Researcher: The target is bacterial 5-keto-D-gluconate-5-reductase.

Target sequence: MLVNNAGIQRRHPFTEFPEQEWNDVIAVNQTAVFLVSQAVTRHMVERKAGKVINICSMQSELGRDTITPYAASKGAVKMLTRGMCVELARHNIQVNGIAPGYFKTEMTKALVEDEAFTAWLCKRTPAARWGDPQELIGAAVFLSSKASDFVNGHLLFVDGGMLVAV

Starting minibinder: SLREVLLFVIVHAMRNGLNVKETIDVLKRLLRMRGIDPDNVKFDDDEFEKMVKEGRELAKKYGLDEDEVLEISERYR

Predicted starting complex, target first:
């Protein structure tokens, strides 16, 4: 079982984004996923069995102000999911992603408490609420179990319907 | 910073079952891909254990607990 939960965030206006912070985001969110996955999937190929879950993002499909390197890295992880599926499926390996929407975490506490941001989020999200981190467990269990043996190359959005609404 | 990058990568690798030797190989490859000579970075046993501990504290900020997911997955296998 491989879980690529690699993610850091840096925020700057695009025209002022420091090159070093771009490099740090790409190294953690994208390059490390490649290197770790390559090492782990060699063993899965030998065993002819494996489950890979890539933690993606709404930013695998959507852009957002001030986080372009993050969005670029999560777009890349989406495509790593597809590329790994295409090449590893013949070895009985399933490669899928989880793309979380907006969840109440220690990192998002300030945004949860920001009335203007929360009002925007509730309006933008059909479910009209923040997610609870425990609501990601079902997706992780499903994609790591035999129940998903024919699910491959898929991003499972856990987002209260945000992706499919305008 | 480079140190934060290495800490996150160490935790990511070891949580997915890489041993110390394999994890150090990943770090060296990452450094080379960034144009940094890996021989200029010290990986003695004491410093590596400190980096693992520090990296785990940093990683707790991201919400999804991979160890819990793996444990639950074994129960429903």
């Amino acid at each position: 079982m491989l879980v690529n939960n690699a993610g850091i965030q840096r925020r700057h206006p695009f025209t002022e984004f420091p090159e070093q912070e771009w490099n740090d985001v790409i190294a953690v969110n994208q390059t490390a996923v490649f290197l770790v996955s390559q090492a782990v999937t060699r063993h899965m190929v030998e065993r002819k069995a494996g489950k890979v879950i890539n933690i993606c993002s709404m930013q695998s499909e959507l852009g957002r102000d001030t986080i372009t390197p993050y969005a670029a890295s999560k777009g890349a992880v989406k495509m790593l999911t597809r590329g790994m599926c295409v090449e590893l499926a013949r070895h009985n390996i399933q490669v899928n992603g989880i793309a979380p929407g907006y969840f109440k975490t220690e990192m998002t506490k300030a945004l949860v408490e920001d009335e203007a941001f929360t009002a925007w989020l509730c309006k933008r999200t059909p479910a009209a609420r923040w997610g609870d981190p425990q609501e990601l467990i079902g997706a992780a269990v499903f994609l790591s179990s035999k129940a998903s043996d024919f699910v491959n190359g898929h991003l499972l959005f856990v987002d209260g319907g945000m992706l499919v609404a305008v | 910073s480079l140190r934060e990058v290495l800490l996150f990568v160490i935790v990511h690798a070891m949580r997915n079952g890489l041993n110390v030797k394999e994890t150090i190989d990943v770090l060296k490859r990452l450094l080379r891909m960034r144009g940094i000579d890996p021989d200029n970075v010290k990986f003695d046993d004491d410093e590596f254990e400190k980096m693992v501990k520090e990296g785990r504290e940093l990683a707790k900020k991201y919400g999804l607990d991979e160890d819990e997911v793996l444990e639950i997955s074994e129960r429903y296998r």

Modeller: All the structures and outcomes here are computed predictions, and none has been checked by experiment.

Researcher: The first trial is H12K/R34E/Y62T. Binder H12 hydrogen-bonds to target N4 and lies against A6, V33 and V36. Binder R34 meets target N23 and forms a salt bridge with D24, while Y62 grazes target M107. What happens?

Modeller: The variant ranks lower, so the starting design remains the current lead. In a shifted pose, K12 hydrogen-bonds to the target's N5 backbone instead of N4, and E34 loses the salt bridge. An acid near target D24 and a charge among valines could both be costly.

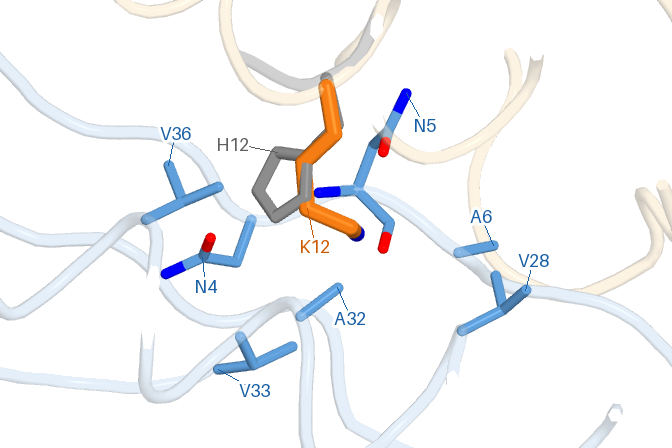
H12K beside target N4, N5, A6, V33 and V36, with the old side chain gray, the new one orange and target residues blue. Each close-up shows one of several predicted models, with close polar atoms joined by dashes; some don't hold up in repeat predictions, and the text doesn't count them.

Researcher: What about F8V/E22T? Binder F8, in helix 1, rests on target I8 and V28, and E22, in helix 2, just reaches target H43.

Modeller: The pair is predicted to be tolerated, ranking about level, and is not kept. V8 touches the same partners, suggesting that a ring is unnecessary there. T22 brushes target A39, which binder L18 leaves as the pose moves.

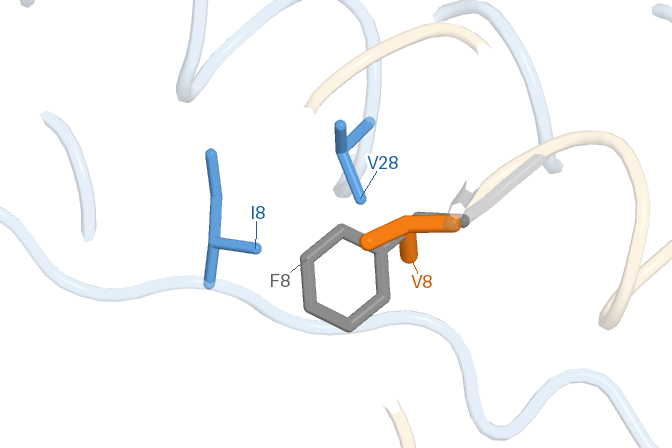
F8V with target I8 and V28.

Researcher: In S1R/N16W/R34Q, binder S1 starts with a backbone hydrogen bond to target D24, also R34's salt-bridge partner. Binder N16 touches target L2 and hydrogen-bonds to the V3 backbone.

Modeller: The modelled interaction gets weaker, and the replacements are dropped. W16 keeps its backbone bond and adds target M1, but neither R1 nor Q34 bonds to target D24, and binder H12 slips off target A6 and V33. Those losses may outweigh the larger side chain's extra contact.

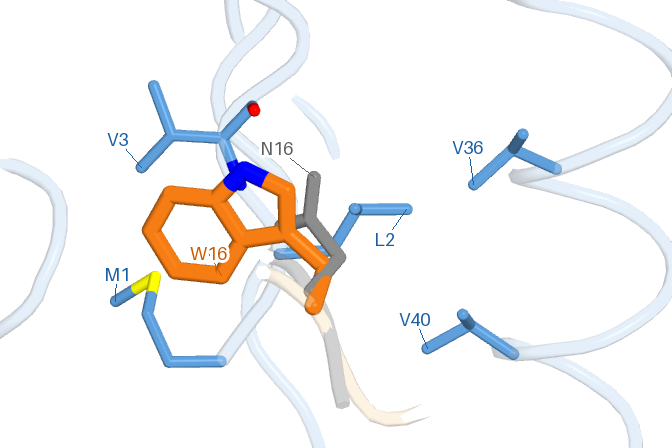
N16W with target M1, L2, V3, V36 and V40.

Researcher: How does I36E/E66D fare? Binder I36 is in a loop with no stable target contact, and E66, in helix 4, hydrogen-bonds to target N5.

Modeller: It ranks higher and becomes the current lead. E36 still has no lasting partner, D66 only skims target N5, and a change of pose brings binder M33 against target F34. That nonpolar contact might help, but the contacts do not clearly explain the gain.

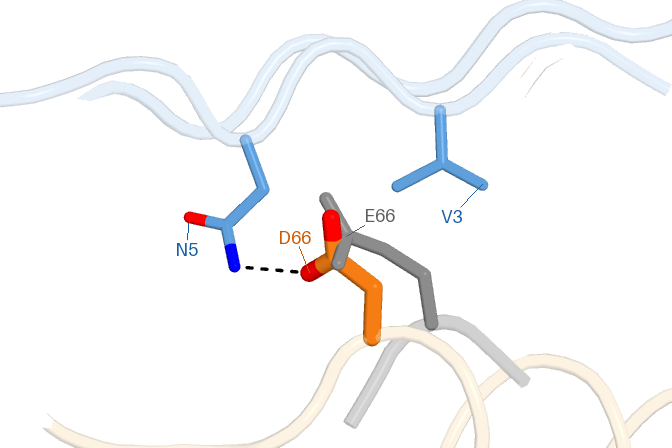
E66D with target V3 and N5.

Researcher: Next is S1R/A13L/L18V. Binder S1 now only grazes target D24, A13 lightly touches target V36, and L18, in the loop after helix 1, sits against target A39.

Modeller: This is predicted to be severely damaging, so the current lead stands. The variant cannot be placed reliably, leaving no contacts to interpret. Leucine might crowd position 13, or the shorter valine might fall short of target A39.

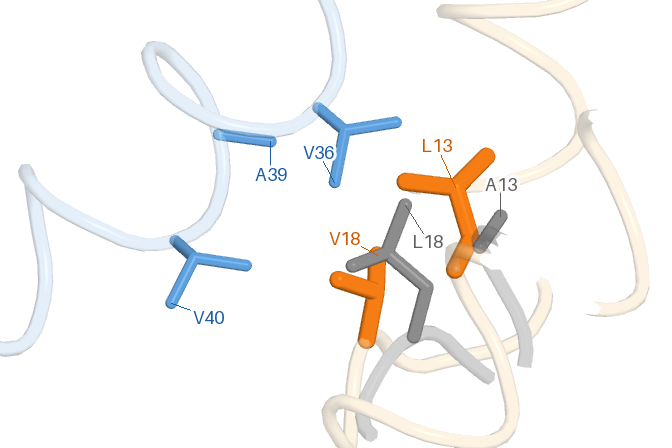
L18V and A13L with target V36, A39 and V40.

Researcher: And F8L/L27A? Binder F8 contacts target I8 and V28, while L27, in helix 2, has no consistent target partner.

Modeller: The modelled interaction gets stronger, and both replacements are carried forward. L8 keeps only target V28, but the binder resettles: its L18 reaches target V40, its E22 hydrogen-bonds to target H43, and its Y62 meets target I8. The benefit may come from this repositioning, which either smaller side chain could allow.

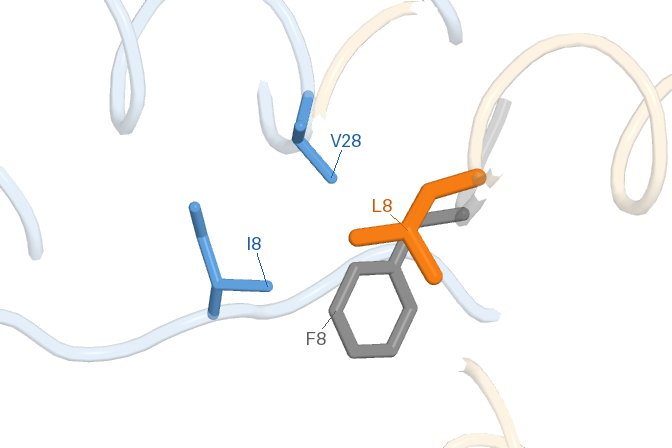
F8L with target I8 and V28.

Researcher: S1D/N16K changes binder S1, with its backbone bond to target D24, and N16, which touches target L2 and bonds to the V3 backbone. What is the result?

Modeller: It ranks far lower and is discarded. Both backbone bonds survive, yet binder H12 loses target N4, and L8 loses target V28. Possibly D1 is repelled by the acidic D24, or the charged K16 sits poorly against target L2 and V36.

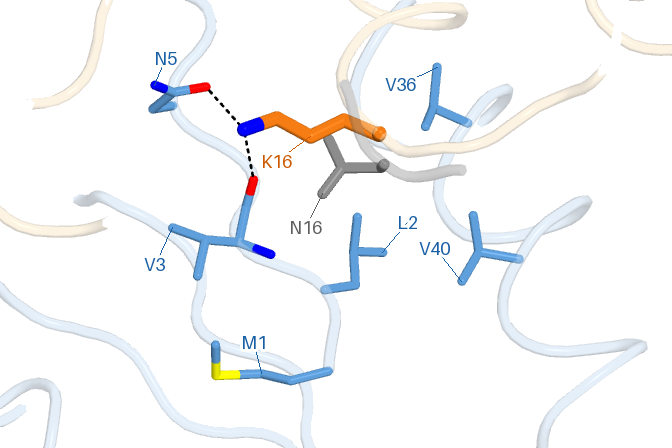
N16K with target L2, V3, N5 and V36.

Researcher: What of A13G/L64M? Binder A13 makes glancing contact with target V36, and the loop residue L64 lies on target A6 and G7.

Modeller: The ranking is essentially unchanged, and the current lead stays. G13 still grazes V36, while M64 keeps target A6 and trades G7 for V28. One flexible nonpolar side chain seems able to stand in for another here.

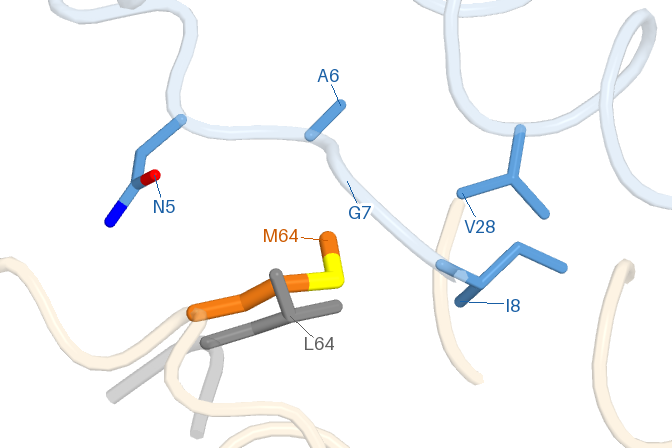
L64M with target A6, G7, I8 and V28.

Researcher: Then S1D/V5D/A13S. Binder S1 bonds to target D24, V5 in helix 1 nestles against target D24 and V28, and A13 skims target V36.

Modeller: The modelled interaction becomes much weaker, so none is kept. D5 puts a negative charge beside target D24, the pose moves, and binder E4 loses its salt bridge to target R10. Repulsion is a likely cause, perhaps compounded by D1.

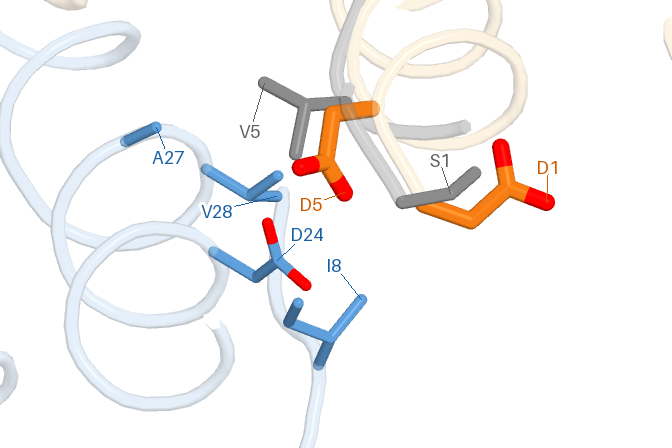
V5D and S1D with target I8, D24, A27 and V28.

Researcher: How about H12Y/M33K/L64W? Binder H12 bonds to target N4 and touches A32, V33 and V36. Binder M33 covers target T31 and L35, and L64 meets target A6 and G7.

Modeller: The combination is predicted to be highly damaging and is set aside. Y12 and W64 both add contacts, but K33 and binder L30 lose target L35, and binder L18 loses target V40. The bulky rings may displace the binder, or lysine may suit the nonpolar L35 patch poorly. Local gains can come with losses elsewhere.

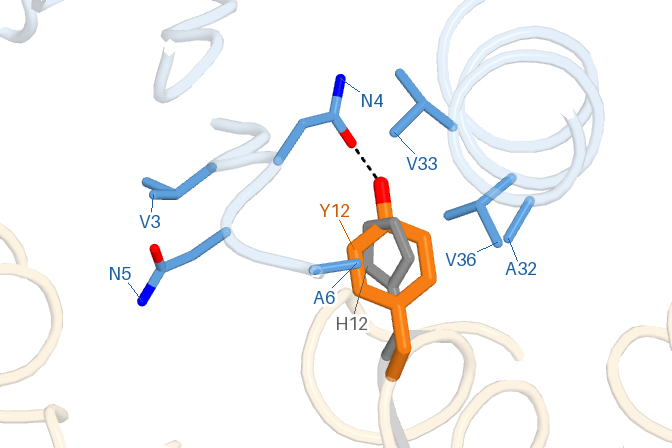
H12Y with target N4, A6, A32, V33 and V36.

Researcher: In D44P/D65P/D66E, the binder's loop residues D44 and D65 have no persistent target contact, and D66 rests against target N5. How does it compare?

Modeller: It is predicted to be advantageous and takes over as the current lead. Position 66 returns to glutamate, and none of the new residues holds a target contact. Binder H12 regains target A6 and L30 regains target A27, while some other packing is lost. The contacts offer no clear explanation, though prolines might stiffen the loops.

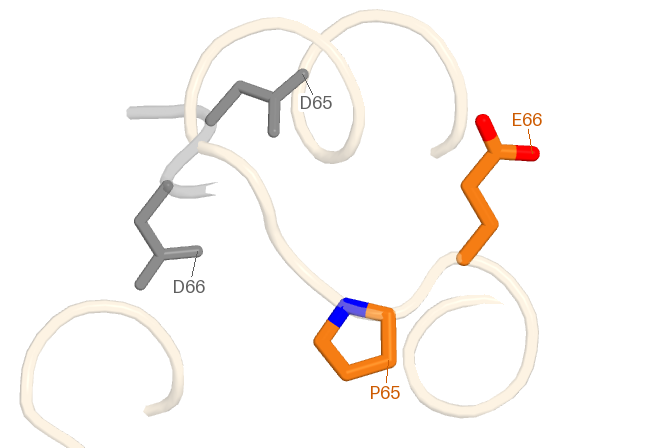
D66E and D65P, with the old binder laid onto the new pose and no target residue near enough to draw.

Researcher: What does E22K/R34L do? Binder E22 hydrogen-bonds to target H43, and R34 lies along target N23 and pairs with D24.

Modeller: That variant ranks much lower and is not adopted. K22 has no stable partner, and L34 touches target A27 in place of N23 and D24. Packing gained elsewhere apparently cannot make up for losing these polar links at opposite ends of helix 2.

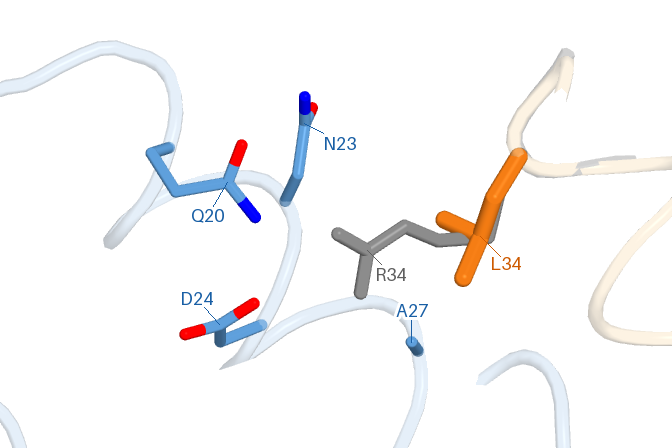
R34L with target Q20, N23, D24 and A27.

Researcher: Now L18N/E22N/R29N. Binder L18 contacts target A39 and V40, and E22 bonds to target H43. Binder R29 lies on target L35 and hydrogen-bonds to Q38, close to the target's similarly charged R42.

Modeller: The set is predicted to be very damaging, leaving the current lead in place. No dependable pose emerges. Asparagine may be too polar at 18 or too short at 22 and 29, outweighing any relief of repulsion from R42.

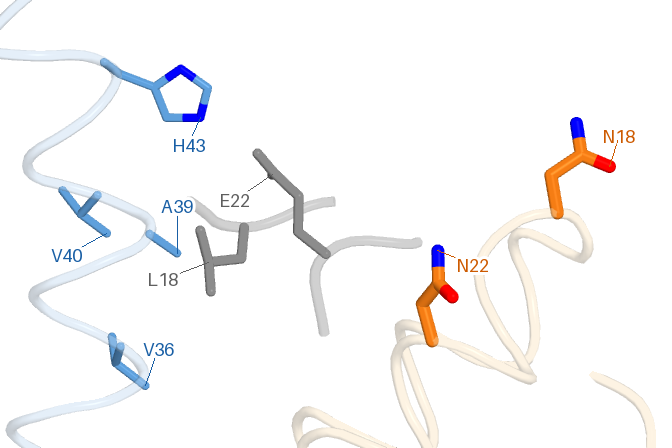
L18N and E22N, laid onto the earlier design's pose, with target V36, A39, V40 and H43.

Researcher: And N16E/L18K? Binder N16 touches target L2 and bonds to the V3 backbone, while L18 sits on target A39 and V40.

Modeller: The modelled interaction gets far weaker, and the pair is dropped. The binder's placement is uncertain, so any reason is conjecture. Glutamate lacks asparagine's side-chain hydrogen-bond donor, and lysine would bring a charge to a nonpolar patch.

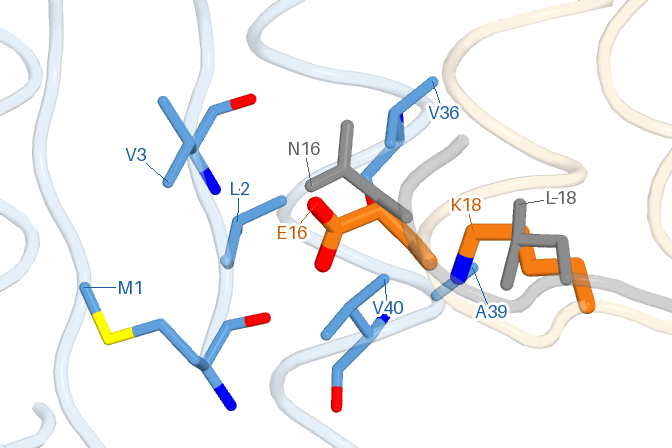
N16E and L18K, laid onto the earlier design's pose, with target L2, V3, A39 and V40.

Researcher: What about L18I/V26A? Binder L18 has those same partners, target A39 and V40, and V26 in helix 2 leans on target L35.

Modeller: It ranks far below the current lead and is rejected, again without a trustworthy pose. Both replacements stay nonpolar, so shape may matter: isoleucine branches closer to the backbone than leucine, and alanine may not reach L35. Their effects cannot be separated.

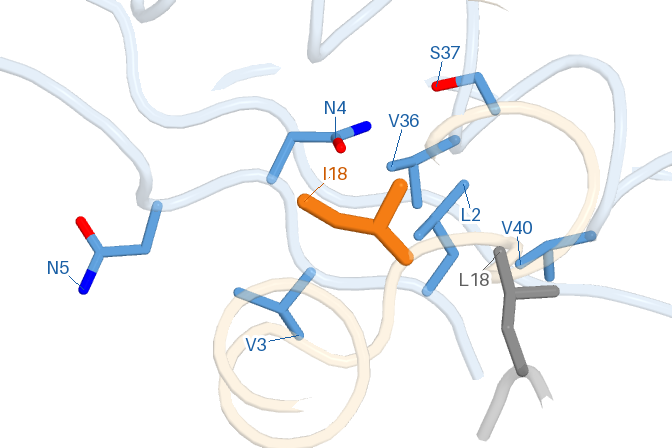
L18I, laid onto the earlier design's pose, with target L2, V3, V36 and V40.

Researcher: Which design is best overall?

Modeller: The one carrying F8L/L27A/I36E/D44P/D65P. It ranks far higher than the start, and its interface is predicted with confidence.

Final sequence: SLREVLLLVIVHAMRNGLNVKETIDVAKRLLRMRGEDPDNVKFPDDEFEKMVKEGRELAKKYGLPEDEVLEISERYR

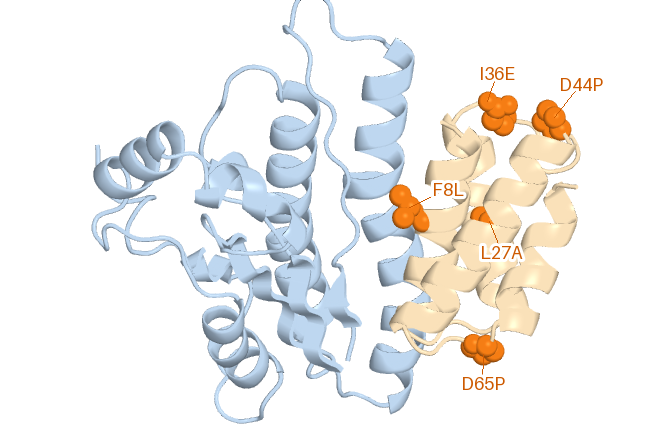
The whole final complex, with the target pale blue, the binder pale orange and side chains that differ from the start as orange spheres.

Researcher: What does this target want from a binder?

Modeller: The predictions favor nonpolar side chains along the target's helical surface. Binder V5 and V9 cover target V28 and A32, binder V26, L30 and M33 gather around target L35, and binder L18 meets target A39 and V40. Every trial replacing that leucine ranks far lower, although each also changes something else.

Around this core, they favor matched polar partners: an acid at binder position 4 for target R10, histidine at 12 for N4, asparagine at 16 for the V3 backbone, glutamate at 22 for H43, and arginines at 29 and 34 for Q38 and D24.

They argue against acids near target D24, charges on the nonpolar patches, and giving up binder R34's salt bridge. Binder positions 8 and 64 appear to accept some other nonpolar side chains. The predicted gains come from combined replacements at the edge of the interface or away from it, with the main contact residues left intact.